The target is a DUF5615 domain-containing protein from the PVC group.

Target sequence (residues cited without a prefix): MSEIRLYVDEDASEGAVIVALRARGIDVVTTAETGHLGVADADQLAWATEQERVLYTFNVRDFARLHGEYLSKGLRHCGIVVLPDQHCSTREKIRRVARFIRSKTAEDMSGHMEYL

Starting antibody Fv (heavy chain H:, light chain L:, each numbered sequentially): VH: EVQLVESGGGLVQPGGSLRLSCAASGFIFMVNNMNWVRQAPGKGLEWVGEIKSRIYRGTTHYAESVKGRFTISRDDSKNSLYLQMNSLKTEDTAVYYCARQGERQDSSGNKLLFIDPWGQGTTVTVSS VL: DIVMTQTPLSLSVTPGQPASISCKSSQSLLSSNGNSRLNWVLQKPGQSPQRLIYEASNRASGVPDRFSGSGSGTDFTLKISRVEAEDVGVYYCMQLYSNITFGQGTKLEIK

Backbone model:
């Protein structure tokens, strides 16, 4: 029912992508805007979860590991979405993220990891 | 539900010590900044100090009236905030509240800061 | 420390009438993104403080729309359009720009 709100890690926070997503009315916050540059990935995920935001990242390996740790401990995050092909065009990144946002709810993402 | 519960208040003589605890539930304690605020009988609210989350390396700040005598600490594994009060004076008599400093971003990315929730308070009485 | 000055310190209001409380800070509370770091809290008799208004003008969840906050920088106002019996208590402004400081409080009573 609830719309997805994004928390974008440092590497995925390309300016043109952020501007385009916001122009489409998508609620996006970056690590730079929160002042959390250089913060450990575990703390970034905990913060995103406290803010009820889905974490958007290019970092498949580290966040897949954190996702697995959450599951094994019976903990829940508010969702992780990864774009493994970080070298695709800016236009393609925008398209994939926007389509994802339209196809899922915040409730769908609770405790889940999705690949774009 | 988001909740803060203080404990450890009591009667203590001037020069004595007391340790207050604050138990947190319903939010992710380890990424939140926390505060102690007190209220002397019949008086207004007075900030005592803060401890930042581990994102900000747990730094502490204190009101001048308590600096050197009070120490704020936290244990993120127990979702607990502490106030160690030493060299207590009669003017430290108050109800002590713990409170979370919340942060949200609006849809334009602007940071919004607030204090919520507050605990119910625990009473410290410093008298002979 | 930033000094917060509230006026008046006491109000006695007939139910249904408006009330207005002023808060002034000794320096600007304006953040780099244009928001003022000013909060209003209410302490009802026998209760702990509760959030009313954050960032000068944003009403907290569950707060009736008869409460509104305005102002920027150093001058702020809390207004209650129609005071009700449940509004009795002490109102504090509070700055979050630096180490937290509070105004002296304004006690609201029903006439």

Every structure and binding outcome described here is computed rather than measured.

## Mutant 1

H:R54 lies against the target's D43 and forms a salt bridge with it. What does H:R54->T do to affinity?

Result: Predicted affinity falls sharply, and no reliable binding pose emerges. Short, neutral threonine probably cannot replace the charge pairing.

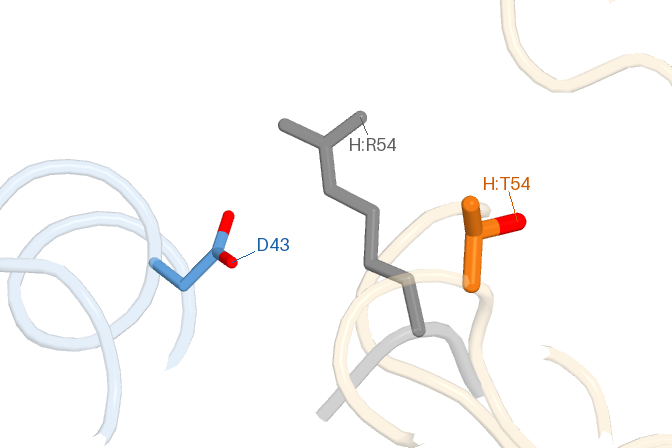
H:R54->T overlaid on the earlier pose beside D43, with the old side chain gray, the new one orange and target residues blue. In every panel, a dashed line is a polar contact in that particular model; the description keeps to bonds found in a majority of the models.

## Mutant 2

H:I55 rests against H36, V39 and W47. Would H:I55->L outcompete the starting design?

Result: Plausibly yes; it is predicted to bind better and becomes the best design so far. Leucine keeps those contacts and adds D43, suggesting that its shape fits this patch better.

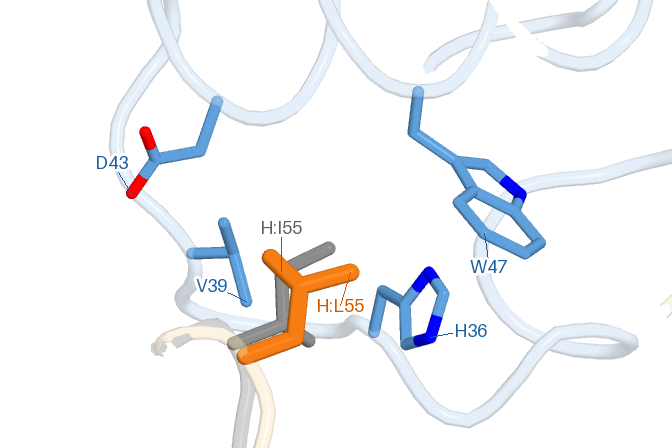
H:I55->L among H36, V39, D43 and W47.

## Mutant 3

H:I28 contacts A46, T49 and E50, and its backbone hydrogen-bonds to E50. With H:I28->N, does the binder hold on as well as before?

Result: No, its predicted hold is far weaker, with no dependable pose. Polar asparagine is probably a poor substitute for nonpolar packing against this helix.

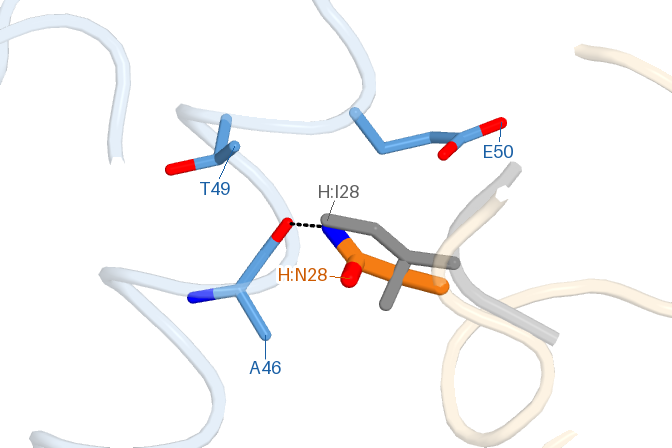
H:I28->N with A46, T49 and E50.

## Mutant 4

H:R100 forms a salt bridge with E50, while H:R104 hydrogen-bonds to the E50 backbone and touches Q51. Would H:R100->M with H:R104->Y disrupt binding?

Result: Yes, predicted binding is severely disrupted, and the pose is uncertain. Removing two positive charges near E50 is a likely cause, though their effects cannot be separated.

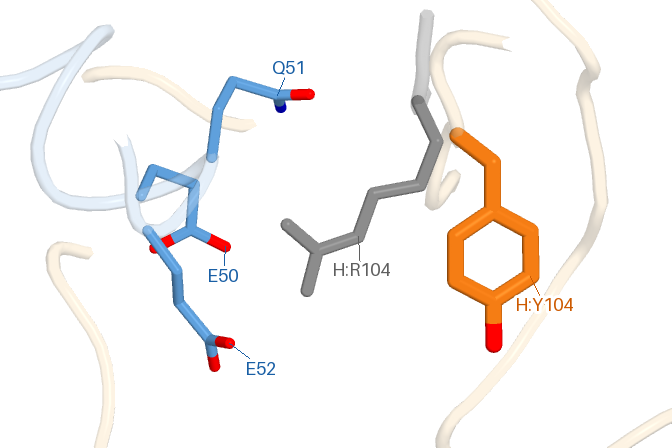
H:R104->Y overlaid on the earlier pose near E50, Q51 and E52.

## Mutant 5

H:G102 has no stable target contact. H:Q105 touches V29 and T34, and its backbone hydrogen-bonds to R53. Would H:G102->D with H:Q105->Y make the binder better?

Result: Probably, yes; the prediction improves and both are kept. H:D102 makes no lasting contact, H:Y105 preserves glutamine's contacts, and H:Y56 gains a hydrogen bond to the T34 backbone. The ring may cover this surface better, but neither replacement is tested alone.

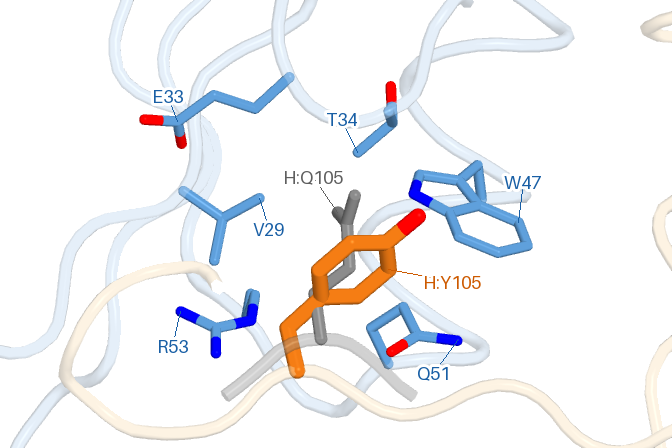
H:Q105->Y near V29, T34, W47 and R53.

## Mutant 6

H:S107 only grazes D27, as H:S108 does R22. What does H:S107->G with H:S108->R do to affinity?

Result: Predicted affinity rises, and both carry forward. The H:G107 backbone hydrogen-bonds to R22 and the V28 backbone, H:R108 brushes R22, V28 and E33, and H:Y105 now reaches W47. Together, the replacements may let CDR-H3 settle closer to the target.

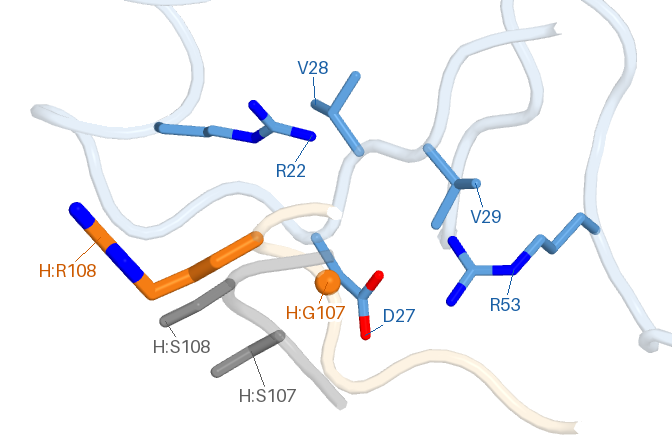
H:S107->G and H:S108->R near R22, D27 and V28.

## Mutant 7

H:Y105 covers V29, T34 and W47, and its backbone bonds to R53. Would H:Y105->S outcompete the best design so far?

Result: No, it is predicted to lose badly. Serine retains only V29, and the H:R104 bond to E50 and H:G107 bond to V28 disappear, although H:K111 picks up T34. The ring probably supplies packing that also steadies the loop.

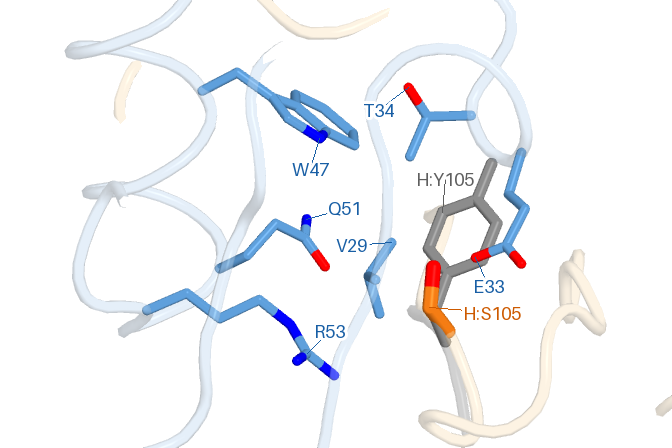
H:Y105->S near V29, T34, W47 and R53.

## Mutant 8

H:V31 nestles against A46, W47 and E50, while H:R108 skims R22, V28 and E33. With H:V31->R and H:R108->D, does the binder hold on as well?

Result: No, modelled binding is much weaker, with no convincing pose. Arginine may be too large for valine's site, though the charge reversal at H:108 could contribute.

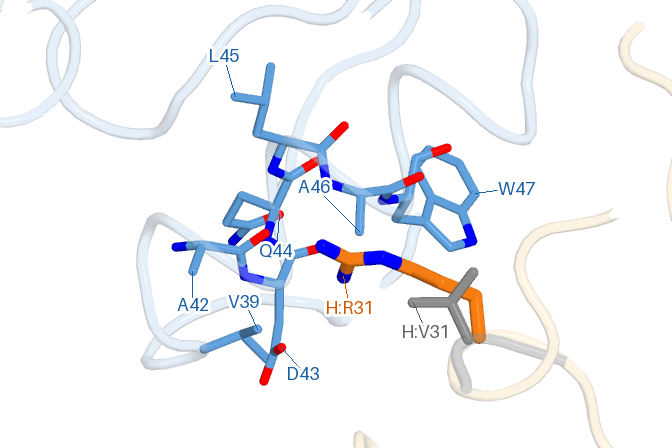
H:V31->R overlaid on the earlier pose near D43, A46 and W47.

## Mutant 9

H:R100 pairs with E50, and the H:G107 backbone bonds to R22 and V28. Would H:R100->N with H:G107->E disrupt binding?

Result: Yes, severely in the prediction, which cannot place the binder reliably. Asparagine cannot form the salt bridge, and glutamate may be repelled by D27; either could be responsible.

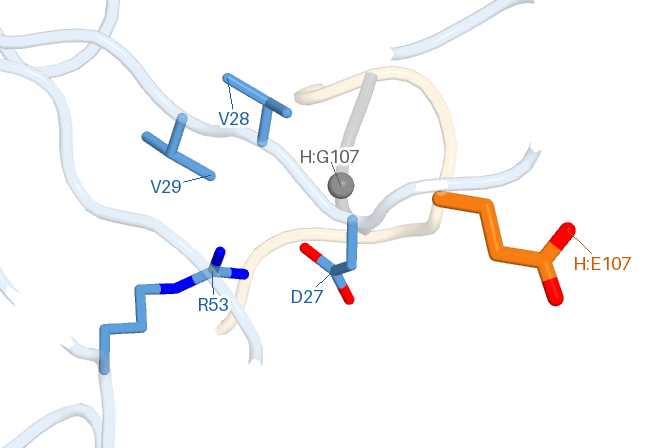
H:G107->E overlaid on the earlier pose near D27, V28, V29 and R53.

## Mutant 10

H:R104 hydrogen-bonds to the E50 backbone. Would H:R104->N make the binder better?

Result: Probably not; the prediction is worse. Asparagine merely brushes R5, and H:Y105 loses its backbone bond to R53. Arginine's reach and positive charge near acidic E50 may matter more than the lost hydrogen bonds themselves.

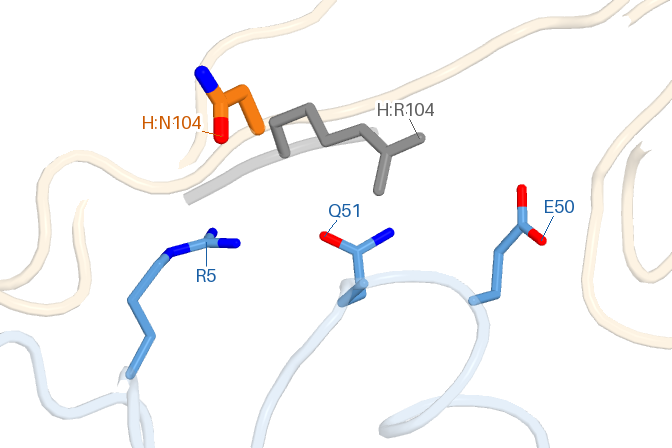
H:R104->N with R5, E50 and Q51.

## Mutant 11

H:V31 sits against A46, W47 and E50. What does H:V31->Y do to affinity?

Result: It greatly lowers predicted affinity. Tyrosine lies on V39 and D43 instead, H:I28 trades packing against T49 and E50 for W47, and H:N32 loses its hydrogen bond to E50. The bulky ring appears to push CDR-H1 out of position.

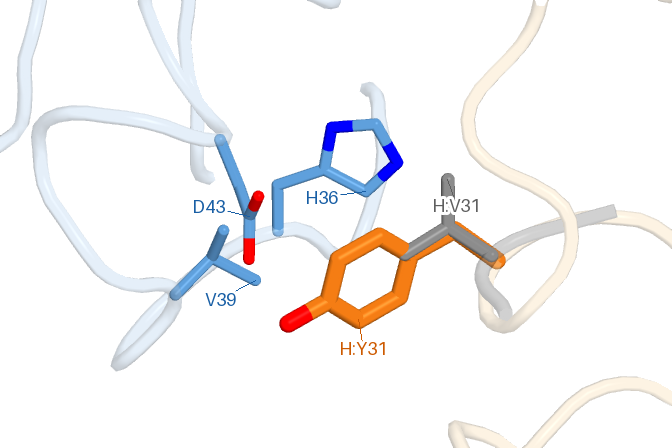
H:V31->Y near H36, V39 and D43, with the old binder overlaid on the new pose.

## Mutant 12

H:I28 lies along A46, T49 and E50, while H:R108 lightly touches R22, V28 and E33. Would H:I28->R with H:R108->Y outcompete the best design so far?

Result: No, it is expected to lose. H:R28 gives up A46 and gains a hydrogen bond to the R76 backbone. H:Y108 remains peripheral, and H:G107 loses its bond to V28. Poorer nonpolar packing at A46 may contribute, but neither replacement is isolated.

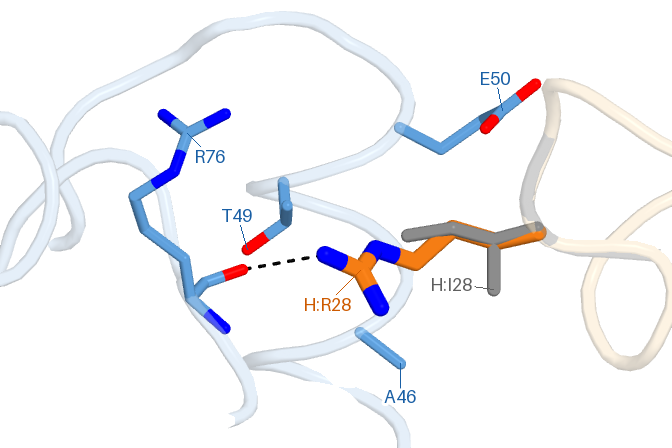
H:I28->R with A46, T49, E50 and R76.

## Mutant 13

H:R100 bridges to E50, and H:G107 hydrogen-bonds to R22 and V28. With H:R100->K and H:G107->P, does the binder hold on as well?

Result: Yes, about as well by prediction, so the best design so far stands. Lysine keeps the salt bridge, while proline only grazes R22. The H:R104 bond to E50 and H:Y105 bond to R53 also go, but H:N32 gains packing against E50 and H:Y56 bonds to H36. With the charge pair intact, the lost hydrogen bonds seem replaceable.

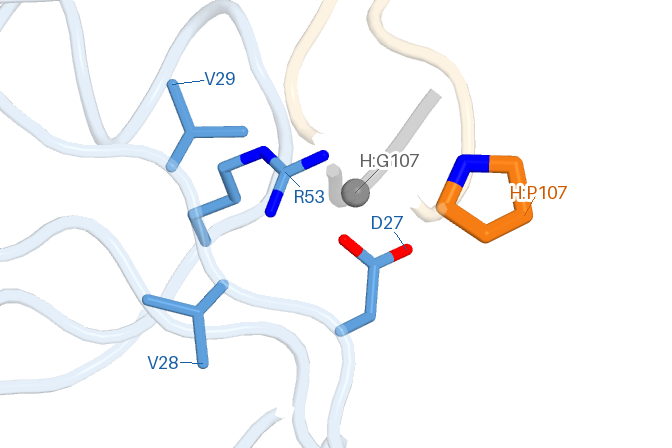
H:G107->P near D27, V28, V29 and R53.

## Mutant 14

H:I28 contacts A46, T49 and E50, and the H:E103 backbone hydrogen-bonds to Q51. Would H:I28->L with H:E103->Y disrupt binding?

Result: Yes, predicted binding suffers heavily. No trustworthy pose emerges, so contacts cannot show whether leucine's shape or tyrosine's bulk is responsible.

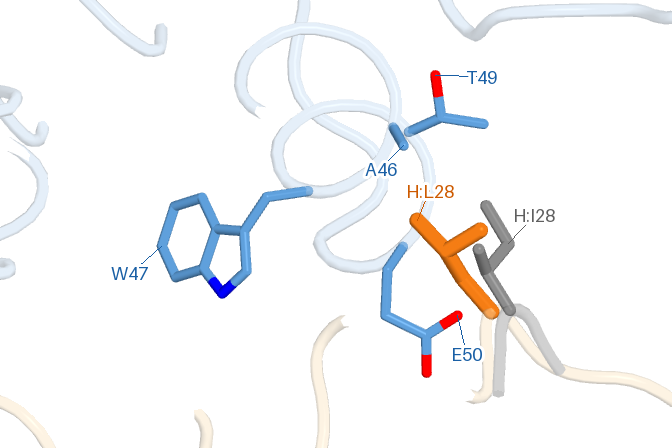
H:I28->L overlaid on the earlier pose near A46, W47, T49 and E50.

## Mutant 15

H:F27 makes glancing contact with E50, and H:N32 hydrogen-bonds to it. Would H:F27->K with H:N32->Y make the binder better?

Result: Probably not; the prediction is far worse. H:K27 has no persistent contact. H:Y32 bonds to and presses against E50, and H:Y56 gains contact with H36, but the H:R100 salt bridge disappears. Tyrosine may displace that arginine, or losing phenylalanine may unsettle CDR-H1.

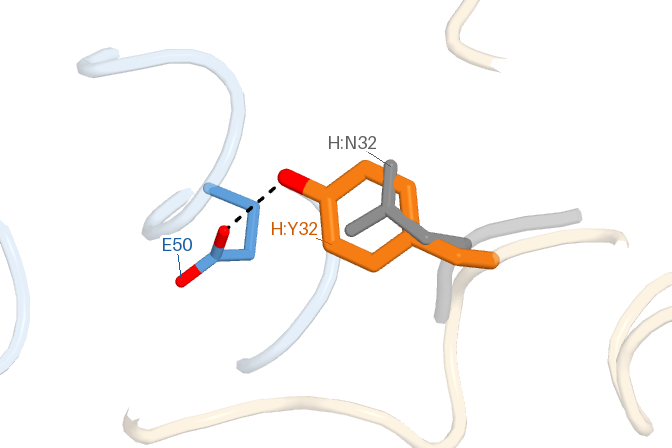
H:N32->Y beside E50.

## Mutant 16

H:R100 pairs with E50, while H:G107 bonds to R22 and V28. What does H:R100->Y with H:G107->M do to affinity?

Result: Computed affinity drops steeply. Tyrosine offers E50 a neutral hydrogen bond, methionine rests on G25 and D27 without glycine's backbone bonds, and H:N32 gains packing against E50. Since mutant 13 tolerates losing those backbone bonds, the missing charge is the likelier cause.

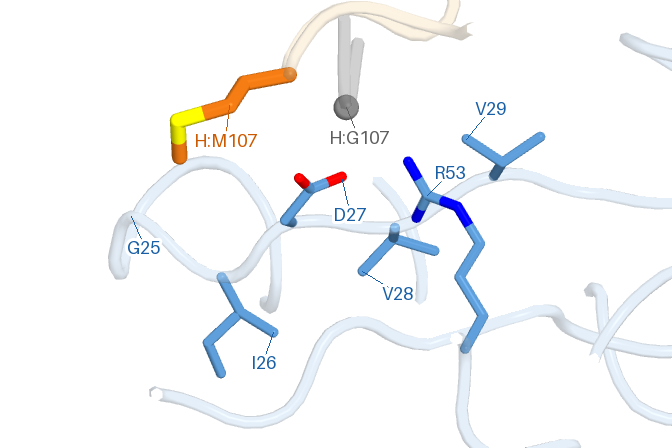
H:G107->M near G25, D27 and V28.

## Mutant 17

H:I28 touches A46, T49 and E50, and H:Y105 covers V29, T34 and W47. Would H:I28->V with H:Y105->R outcompete the best design so far?

Result: No, it is predicted to lose by a wide margin. Valine preserves isoleucine's contacts. Arginine adds hydrogen bonds to E33, T34 and Q51 but loses W47, while H:G107 loses its V28 bond and H:D102 comes close to the like-charged E50. Extra polar contacts seemingly cannot replace the ring, though valine may share the blame.

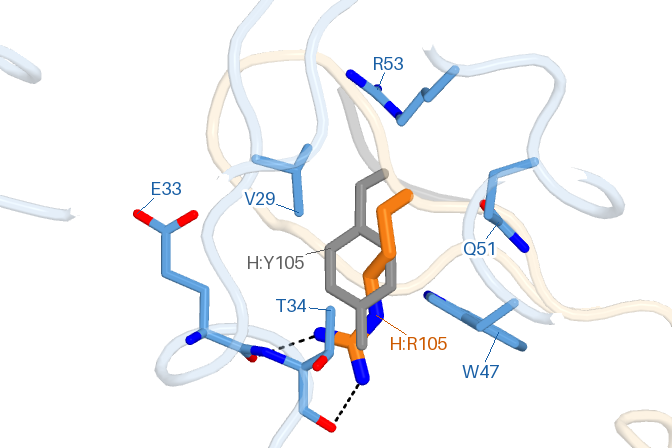
H:Y105->R near V29, E33, T34, W47 and Q51.

## What the target wants

The best design overall carries H:I55->L, H:G102->D, H:Q105->Y, H:S107->G and H:S108->R. It is predicted to bind far better than the start, with a confidently modelled interface.

Final sequence: VH: EVQLVESGGGLVQPGGSLRLSCAASGFIFMVNNMNWVRQAPGKGLEWVGEIKSRLYRGTTHYAESVKGRFTISRDDSKNSLYLQMNSLKTEDTAVYYCARQDERYDGRGNKLLFIDPWGQGTTVTVSS VL: DIVMTQTPLSLSVTPGQPASISCKSSQSLLSSNGNSRLNWVLQKPGQSPQRLIYEASNRASGVPDRFSGSGSGTDFTLKISRVEAEDVGVYYCMQLYSNITFGQGTKLEIK

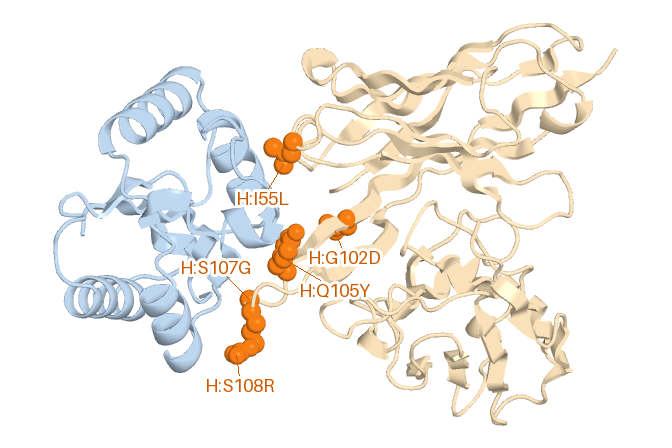
The final complex, with the target pale blue, the binder pale orange and side chains that differ from the start as orange spheres.

The predictions favor a heavy-chain interface centered on the target helix spanning D43 to Q51. Its acidic residues call for positive partners: arginine at H:54 for D43, and arginine or possibly lysine at H:100 for E50, supported by H:N32 and H:R104. The surface around A46 and W47 suits aliphatic side chains, with isoleucine at H:28, compact valine at H:31 and leucine at H:55.

Tyrosine is favored at H:105, where it spans V29, T34 and W47. Glycine at H:107 offers backbone bonds to R22 and V28, although proline is tolerated alongside H:K100.

The predictions argue against bulk at H:31, polar side chains at H:28, removing the ring at H:105, and neutralizing H:54, H:100 or H:104. New hydrogen bonds do not appear to make up for lost packing or a lost salt bridge.